Finding a Grip on a Rhodanese Domain: Mutations in a Four-Helix Minibinder

The target was a rhodanese domain-containing protein from Dinophyceae, the dinoflagellates, and the stretch used may be only one domain of it. Rhodanese domains are best known for handling sulfur, often through a reactive cysteine.

The target sequence: MEVVSLPVSEPSVIKGLREPLVIDARDPNEVEGCKGGAALLSSINVPFNVDGQSQSERPTLAADFQAKLEAAGILPEDKSAAIVTHCGSGGRGGKAAQVLRGLGYANAHNGGSADKIRAAQG

The binder was a minibinder of 69 residues, and this was its starting sequence: MLEFSQNFLKKLVEAGENKRQEMVDFLDEEIKKGKVSKKFLKDLKAEVKKAKTKYEIYLAFLRTREKHA

Modelled complex:
Amino acid sequence: MEVVSLPVSEPSVIKGLREPLVIDARDPNEVEGCKGGAALLSSINVPFNVDGQSQSERPTLAADFQAKLEAAGILPEDKSAAIVTHCGSGGRGGKAAQVLRGLGYANAHNGGSADKIRAAQG
Amino acid sequence: MLEFSQNFLKKLVEAGENKRQEMVDFLDEEIKKGKVSKKFLKDLKAEVKKAKTKYEIYLAFLRTREKHA
């Protein structure tokens, strides 16, 4: 079952978030290669895909991503905390945000790319 | 402006997974390297000592960066 990507949030929405947890949902090689921009210093990489496999190749990716988030132990106890996700272009970032909303993080947003978040926060 | 090695935040959070002393040791090594401001690292060290969760370590980093911006 595919999870549906949330649209990229407007820059003003991203700018208005206080102390957001930024999750970089890119594959590790995309972080190294700066796809969508150099890694934000205040971000944590939790890849949405598994071994480069997309959601069409691996239907369990949303559940796998939820398990990775839980294992990483970085999620706020306060479900109202701001979270911003992104990837290279925003597709996986929006899926990551939707998974987080399903976990109760109503203030989770798709930031699109590292460059877009950097621009909005600056 | 602060200059960081790539993955600094990742290494800090990973060190915190083990023990508080390992977080302190990681930060003390970074102070010795001199690649990141001693003032920043000492402020961060004080805040991470108070952190009880990985999310609180992340917040400590974020707030210390903002203080030194």

The site on the target was mostly loop. One stretch ran from A38 through I44, another from G73 to E77, and E19 and P20 sat at one edge beside the strand residues L21 and V22. V31 and A72, both in helices, completed it. Much of this surface was greasy or neutral, with E19 as a negative spot.

The binder met it with helices 1 and 4. In helix 1, F4 rested on the target's L41 and L9 on S42. In helix 4, K54 made an H-bond to the backbone of A72, Y55 covered P76, Y58 reached P20, L21, V22, S42 and I44, and R63 formed a salt bridge with E19. Nobody measured binding here: the structures and the effects of the mutations alike came out of a structure prediction model.

The first mutant was Y55F, in helix 4. Y55 sat against P76 of the target, and the mutation removed only the hydroxyl from its ring. Predicted binding was far weaker, so the starting design remained the current lead. The model no longer placed the binder with confidence, which leaves no reliable new contacts to read. The loss suggests that a polar group on this ring mattered, though the contacts showed no H-bond that would explain it.

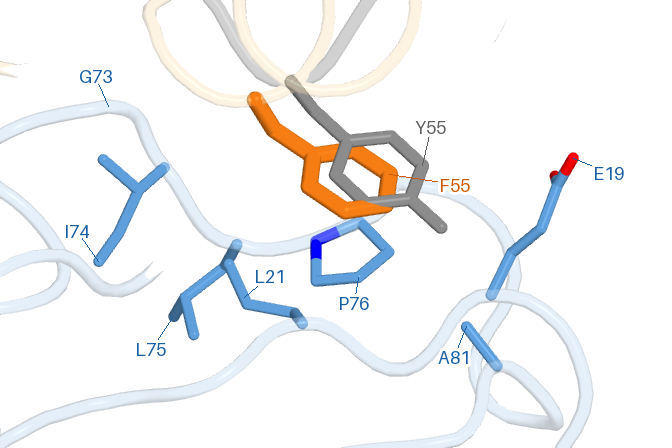
Close-up of Y55F, with the old side chain in gray, the new one in orange and the target's residues, among them L21, L75 and P76, in blue. The close-ups each come from a single predicted structure, whose polar contacts are dashed; the discussion ignores those that don't recur across predictions.

Next came Q6R, in helix 1. Q6 had no steady contact with the target, and the mutation put a positive charge in its place. It was predicted to be strongly beneficial, and Q6R became the current lead. R6 itself made no steady contact either. Around it, L2 and S5 now rested on L41 and V13 on I44, while F4 and F61 let go of L41 and S42, and R65 lost its H-bond to S42. The contacts show a rearranged helix 1 but do not say why the arginine would cause it.

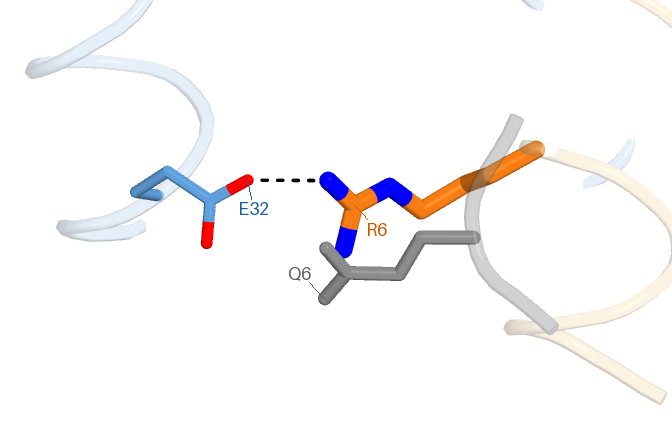
Close-up of Q6R, with the old binder laid onto the new pose and the target's E32 drawn.

L9H was the next mutant, one turn further along helix 1. In the current lead, L9 lay against S42 and I44, and the mutation exchanged a greasy side chain for a polar ring. Predicted affinity was higher, and L9H was carried forward on top of Q6R. H9 kept both neighbors, added S43, and made an H-bond to the backbone of S43. That new bond is a likely reason for the gain, since a leucine side chain cannot form one. M1 also came to rest on L41, L2 on A39 and Y55 on L21, while V13 gave up A72.

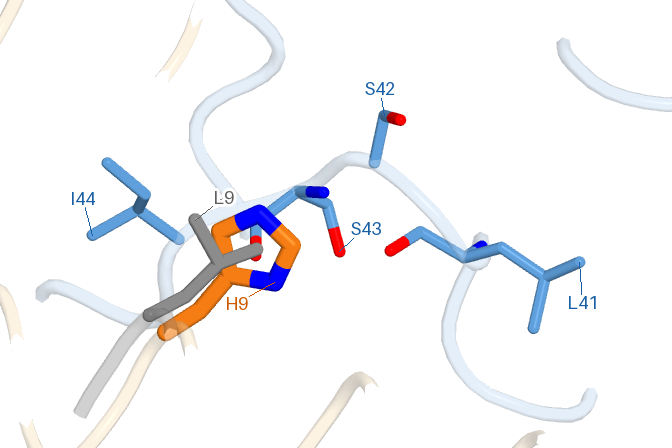
Close-up of L9H, with the target's L41, S42, S43 and I44 drawn.

L62G was made in helix 4, where L62 lay along the target's E19. The mutation stripped the side chain away entirely. It was predicted to be neutral, and the lead stayed as it was. G62 only brushed S42, and two nearby contacts, Y55 with L21 and Y58 with P20, disappeared. Leucine has little to offer a charged glutamate, which may be why its loss cost so little.

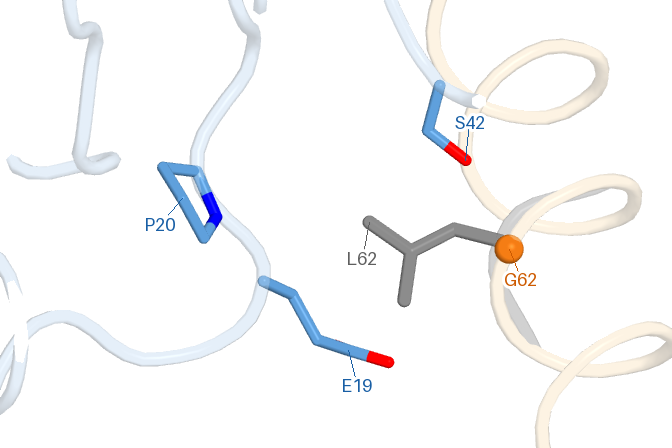
Close-up of L62G, with the target's E19, P20 and S42 drawn.

S5Y tested a large aromatic side chain in helix 1, where the small S5 rested on L41. Predicted binding was weaker, and the mutation was dropped. Y5 still covered L41, but M1 lost its hold there, L2 lost A39 and Y58 lost P20. The likeliest reading is that the added bulk crowded its neighbors.

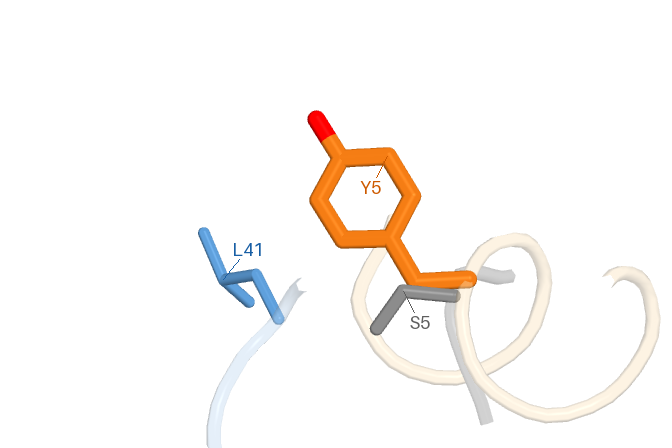
Close-up of S5Y, with the target's L41 drawn.

With R63L the question was charge. R63, in helix 4, both lay against E19 and formed a salt bridge with it, and leucine could keep only the first of these. The mutation was predicted to make no real difference, so R63 stayed. L63 still lay against E19. The salt bridge therefore seems to have added little, perhaps because charged groups at a surface already interact well with water.

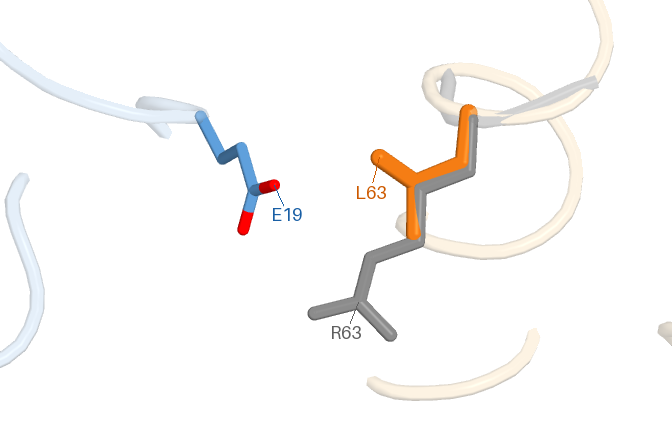
Close-up of R63L, with the target's E19 drawn.

L2I was a subtle change at the start of helix 1, where L2 rested on A39 and L41. The two side chains are equally greasy and differ only in shape. Predicted affinity was about the same, and the lead was kept. I2 merely grazed L41, so the fuller contact made by leucine was apparently not essential.

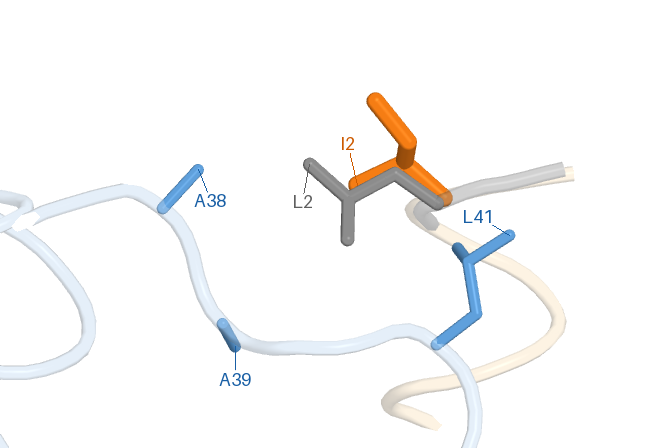
Close-up of L2I, with the target's A38, A39 and L41 drawn.

R65N shortened a side chain near the end of helix 4. R65 lay over L41 and made an H-bond to S42. The mutant was predicted to bind as well as the lead, no better and no worse, and it was not adopted. N65 just grazed L41 and lost the H-bond, while F61 moved onto L41. Y55 lost L21 and Y58 lost P20. F61 may have made up for some of what the shorter side chain gave away.

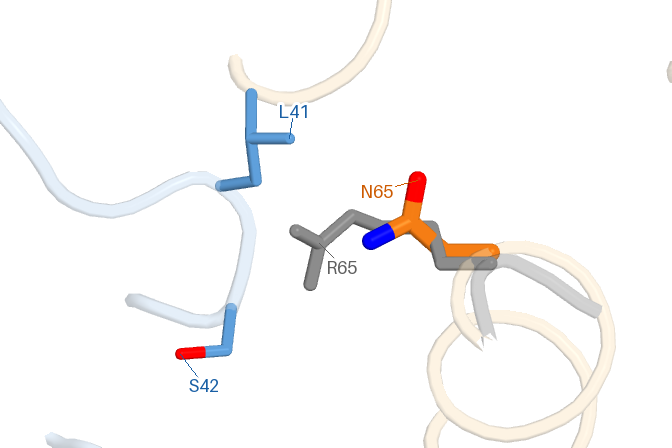
Close-up of R65N, with the target's L41 and S42 drawn.

Y55L returned to position 55, where the tyrosine now touched both L21 and P76. Leucine kept the greasy character but had neither ring nor hydroxyl. The mutation was predicted to be severely deleterious, and Y55 stayed. The binder shifted on the target, L55 found no steady contact, Y58 lost P20 and R63 lost E19. Grease alone seems not to have been enough to hold this spot.

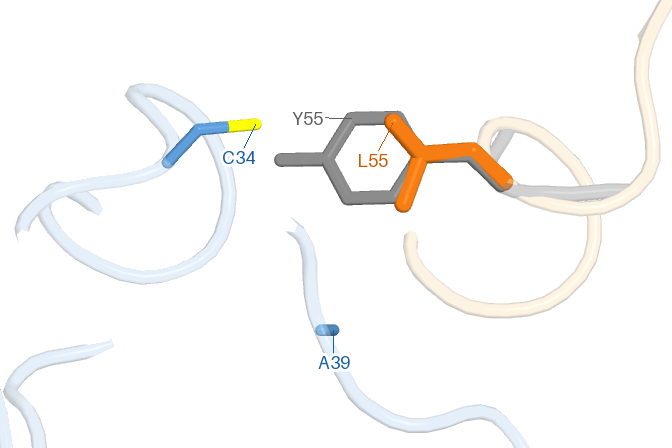
Close-up of Y55L, with the old binder laid onto the new pose and the target's C34 and A39 drawn.

L62Q put a polar side chain where L62 lay along E19. Predicted binding was unchanged, as it had been with glycine, and the lead stood. Q62 turned up against S42 instead, while Y58 lost P20 and R63 lost E19. Between them, the two mutants suggest that position 62 had no strong preference.

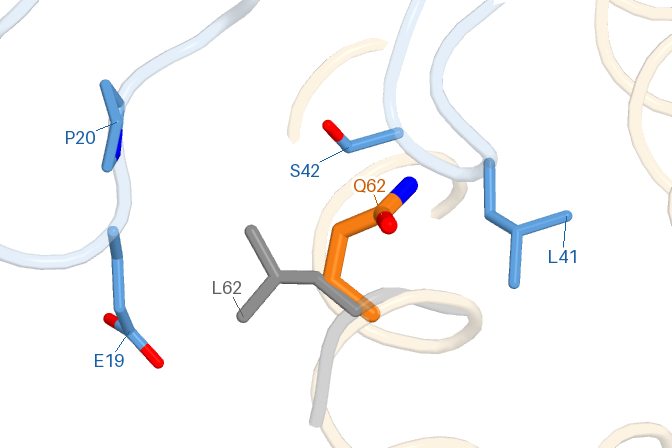
Close-up of L62Q, with the target's E19, P20, L41 and S42 drawn.

T53S was made in the loop just before helix 4. T53 only skimmed the target's E77, and serine is the same side chain less a methyl group. The effect was predicted to be neutral, so T53 was retained. S53 had no steady contact at all, and with so little to lose, a flat result is unsurprising.

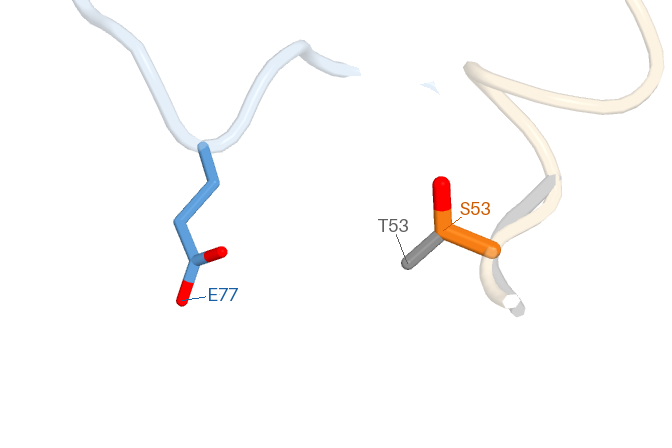
Close-up of T53S, with the target's E77 drawn.

R6M went back to the position changed by Q6R. In the current lead, R6 lightly touched V31 and A39, and methionine offered similar length without the charge. Predicted affinity did not move appreciably, and R6 was kept. M6 touched the same two residues just as lightly, although Y55 lost L21, Y58 lost P20 and R65 lost its H-bond to S42. So in this lead the positive charge at position 6 does not appear to be required, and the earlier gain remains unexplained.

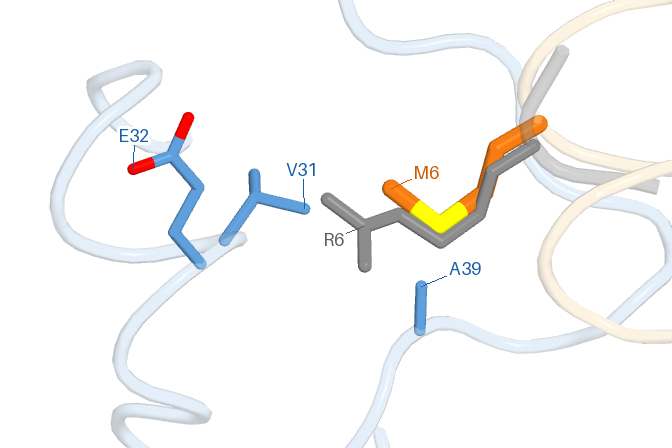
Close-up of R6M, with the target's V31, E32 and A39 drawn.

Y58R changed the most connected residue in helix 4. Y58 made H-bonds to the backbone of P20, V22 and S42 and lay against P20, L21, S42 and I44. Arginine is long and can also make H-bonds, but it is charged and has no aromatic ring. Predicted binding was weaker, and Y58 remained. R58 did keep H-bonds to the backbone of P20 and S42, and added one to S42's side chain, but of the surface it covered only L21. Swapping a broad ring for a charge probably cost more than those H-bonds returned.

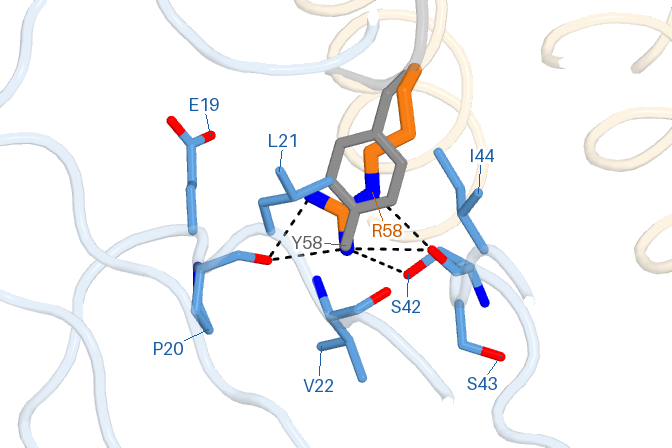
Close-up of Y58R, with the target's P20, L21, V22, S42, S43 and I44 among the residues drawn.

Y58Q replaced the same tyrosine with a smaller polar side chain that has no charge. It was predicted to be deleterious, and the lead did not change. Q58 kept only I44, and all the H-bonds to the backbone were gone. A short polar chain probably covered too little of this greasy patch.

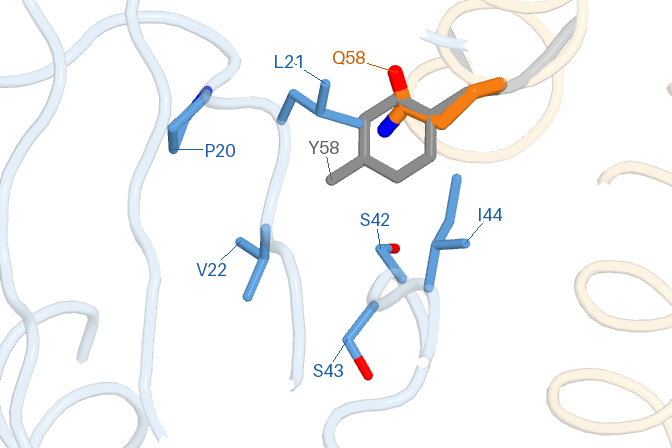
Close-up of Y58Q, with the target's P20, L21, V22, S42, S43 and I44 drawn.

Y55H put a different ring at position 55, smaller than tyrosine's but still polar. The tyrosine there touched L21 and P76. Predicted affinity held level with the lead, and Y55 was kept. H55 rested on L75 and P76, T53 now touched E77, L59 touched E19 and F61 touched L41, while Y58 lost P20 and R65 its H-bond to S42. Set beside phenylalanine and leucine, this result fits a preference for a ring that carries a polar group.

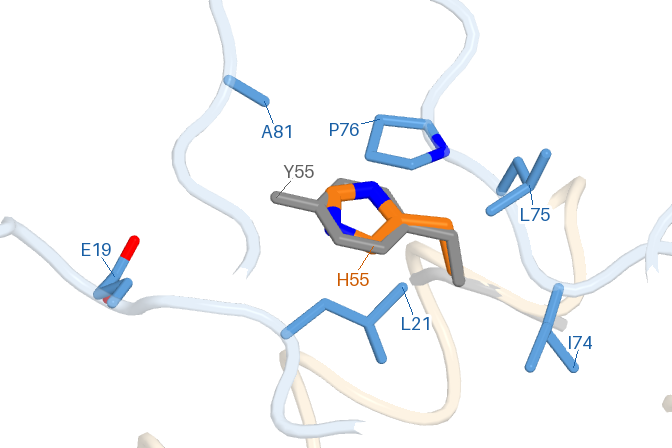
Close-up of Y55H, with the target's L21, I74, L75 and P76 among the residues drawn.

Y58I tried a purely greasy, branched side chain in place of Y58 and its broad set of contacts. Predicted binding was weaker, and the mutation was not kept. I58 lay against L21, I44 and I74, but the H-bonds were lost, as were H9's contact with S43 and Y55's with L21. Isoleucine suits the grease here, yet it lacks the flat breadth of an aromatic ring.

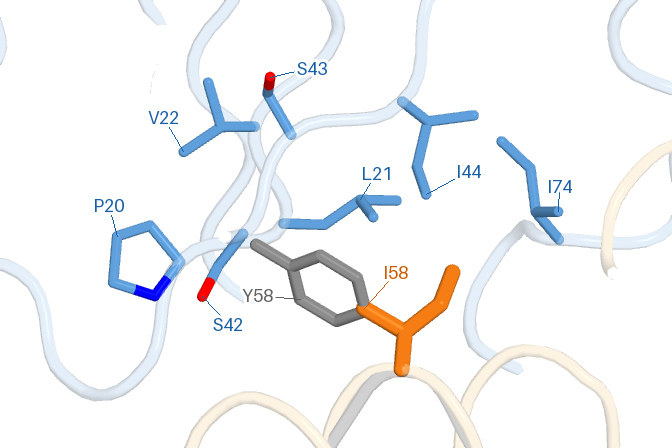
Close-up of Y58I, with the target's P20, L21, V22, S42, S43, I44 and I74 drawn.

K54Y was made at the start of helix 4. K54 formed an H-bond to the backbone of A72 and lay along G73 and I74. The mutation was predicted to be highly deleterious, and K54 stayed. Y54 still covered G73 and I74 and even gained I44, but the H-bond to A72 was gone. Losing that bond, along with the lysine's charge and flexibility, is the probable cause.

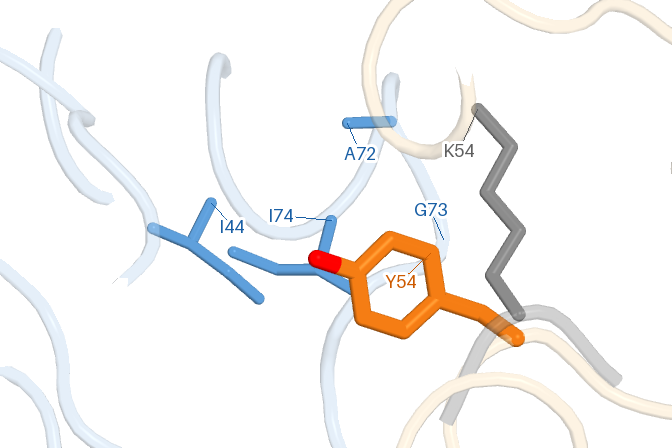
Close-up of K54Y, with the target's I44, A72, G73 and I74 drawn.

R65L gave position 65 a greasy side chain in place of the arginine that lay over L41 and made an H-bond to S42. It was predicted to be neutral, and R65 was retained. L65 still covered L41, V13 picked up A72, and Y55 and Y58 lost L21 and P20. As with asparagine, losing the H-bond to S42 carried no visible penalty.

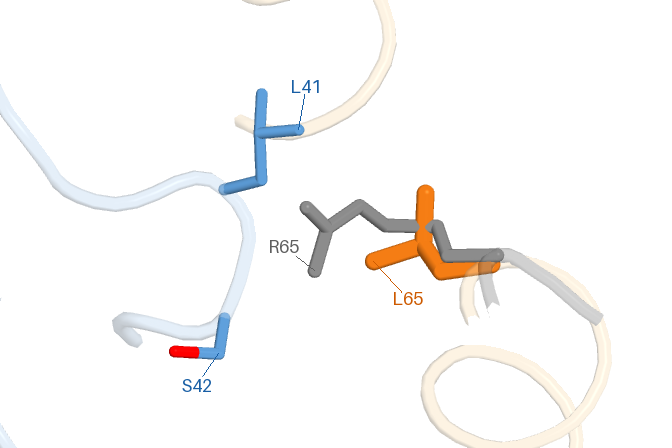
Close-up of R65L, with the target's L41 and S42 drawn.

Y58F kept the ring of Y58 and removed only the hydroxyl, and with it any chance of the H-bonds to P20, V22 and S42. Predicted binding was essentially the same, so the lead was left alone. F58 lay against L21, S42, S43 and I44. The ring, more than the H-bonds, seems to have been what this position supplied.

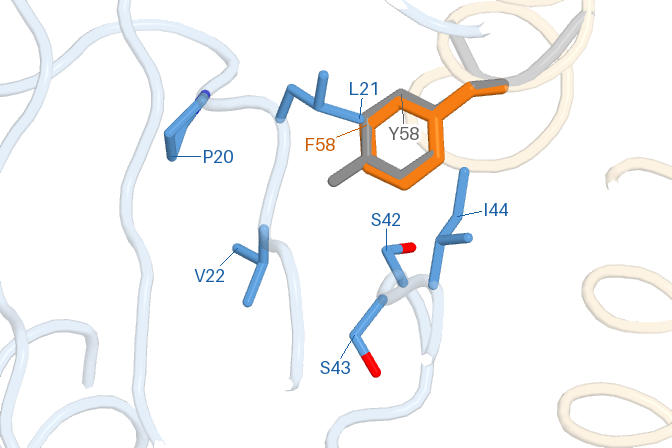
Close-up of Y58F, with the target's P20, L21, V22, S42, S43 and I44 drawn.

That was the last mutant, and the best design overall was the lead carrying Q6R and L9H. Its predicted binding was far stronger than that of the starting design, and the model placed it with confidence. Its sequence: MLEFSRNFHKKLVEAGENKRQEMVDFLDEEIKKGKVSKKFLKDLKAEVKKAKTKYEIYLAFLRTREKHA

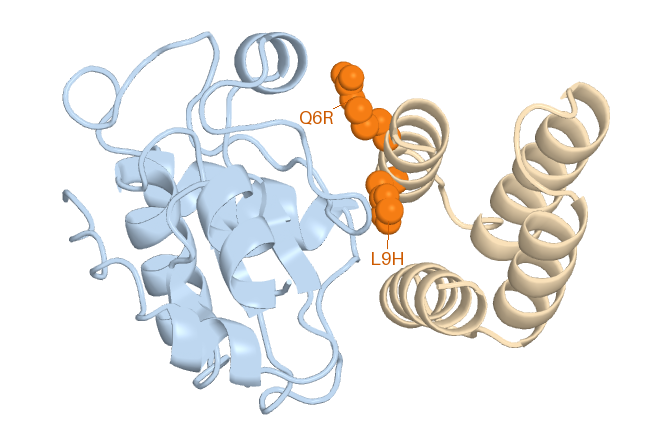
The whole final complex, with the target in pale blue, the binder in pale orange and the side chains that differ from the start shown as orange spheres.

So what does this target want from a binder? The predictions favor a helix whose aromatic residue, tyrosine or phenylalanine, covers L21, S42 and I44, as at position 58. Arginine, glutamine and isoleucine were all predicted to be weaker there. Against P76, at position 55, they favor a ring with a polar group: tyrosine or histidine served, while leucine failed badly, and so did phenylalanine, though that one was tried only in the starting design. Beside A72, G73 and I74, they favor keeping the lysine at position 54, where tyrosine was the only alternative tried.

On helix 1, a histidine at position 9 that can make an H-bond to the backbone of S43 looks better than leucine. Next to L41, position 5 is best kept small, judging by one bulky mutant. Arginine at position 6 helped greatly over glutamine, but methionine later did as well, so the lesson there is not simply charge.

Positions 2, 53, 62, 63 and 65 tolerated every mutation tried, including those that removed the salt bridge to E19 or the H-bond to S42. The predictions therefore give little reason to lean on those edge contacts. What they warn against is trading away the ring at 58, the polar ring at 55 or the lysine at 54.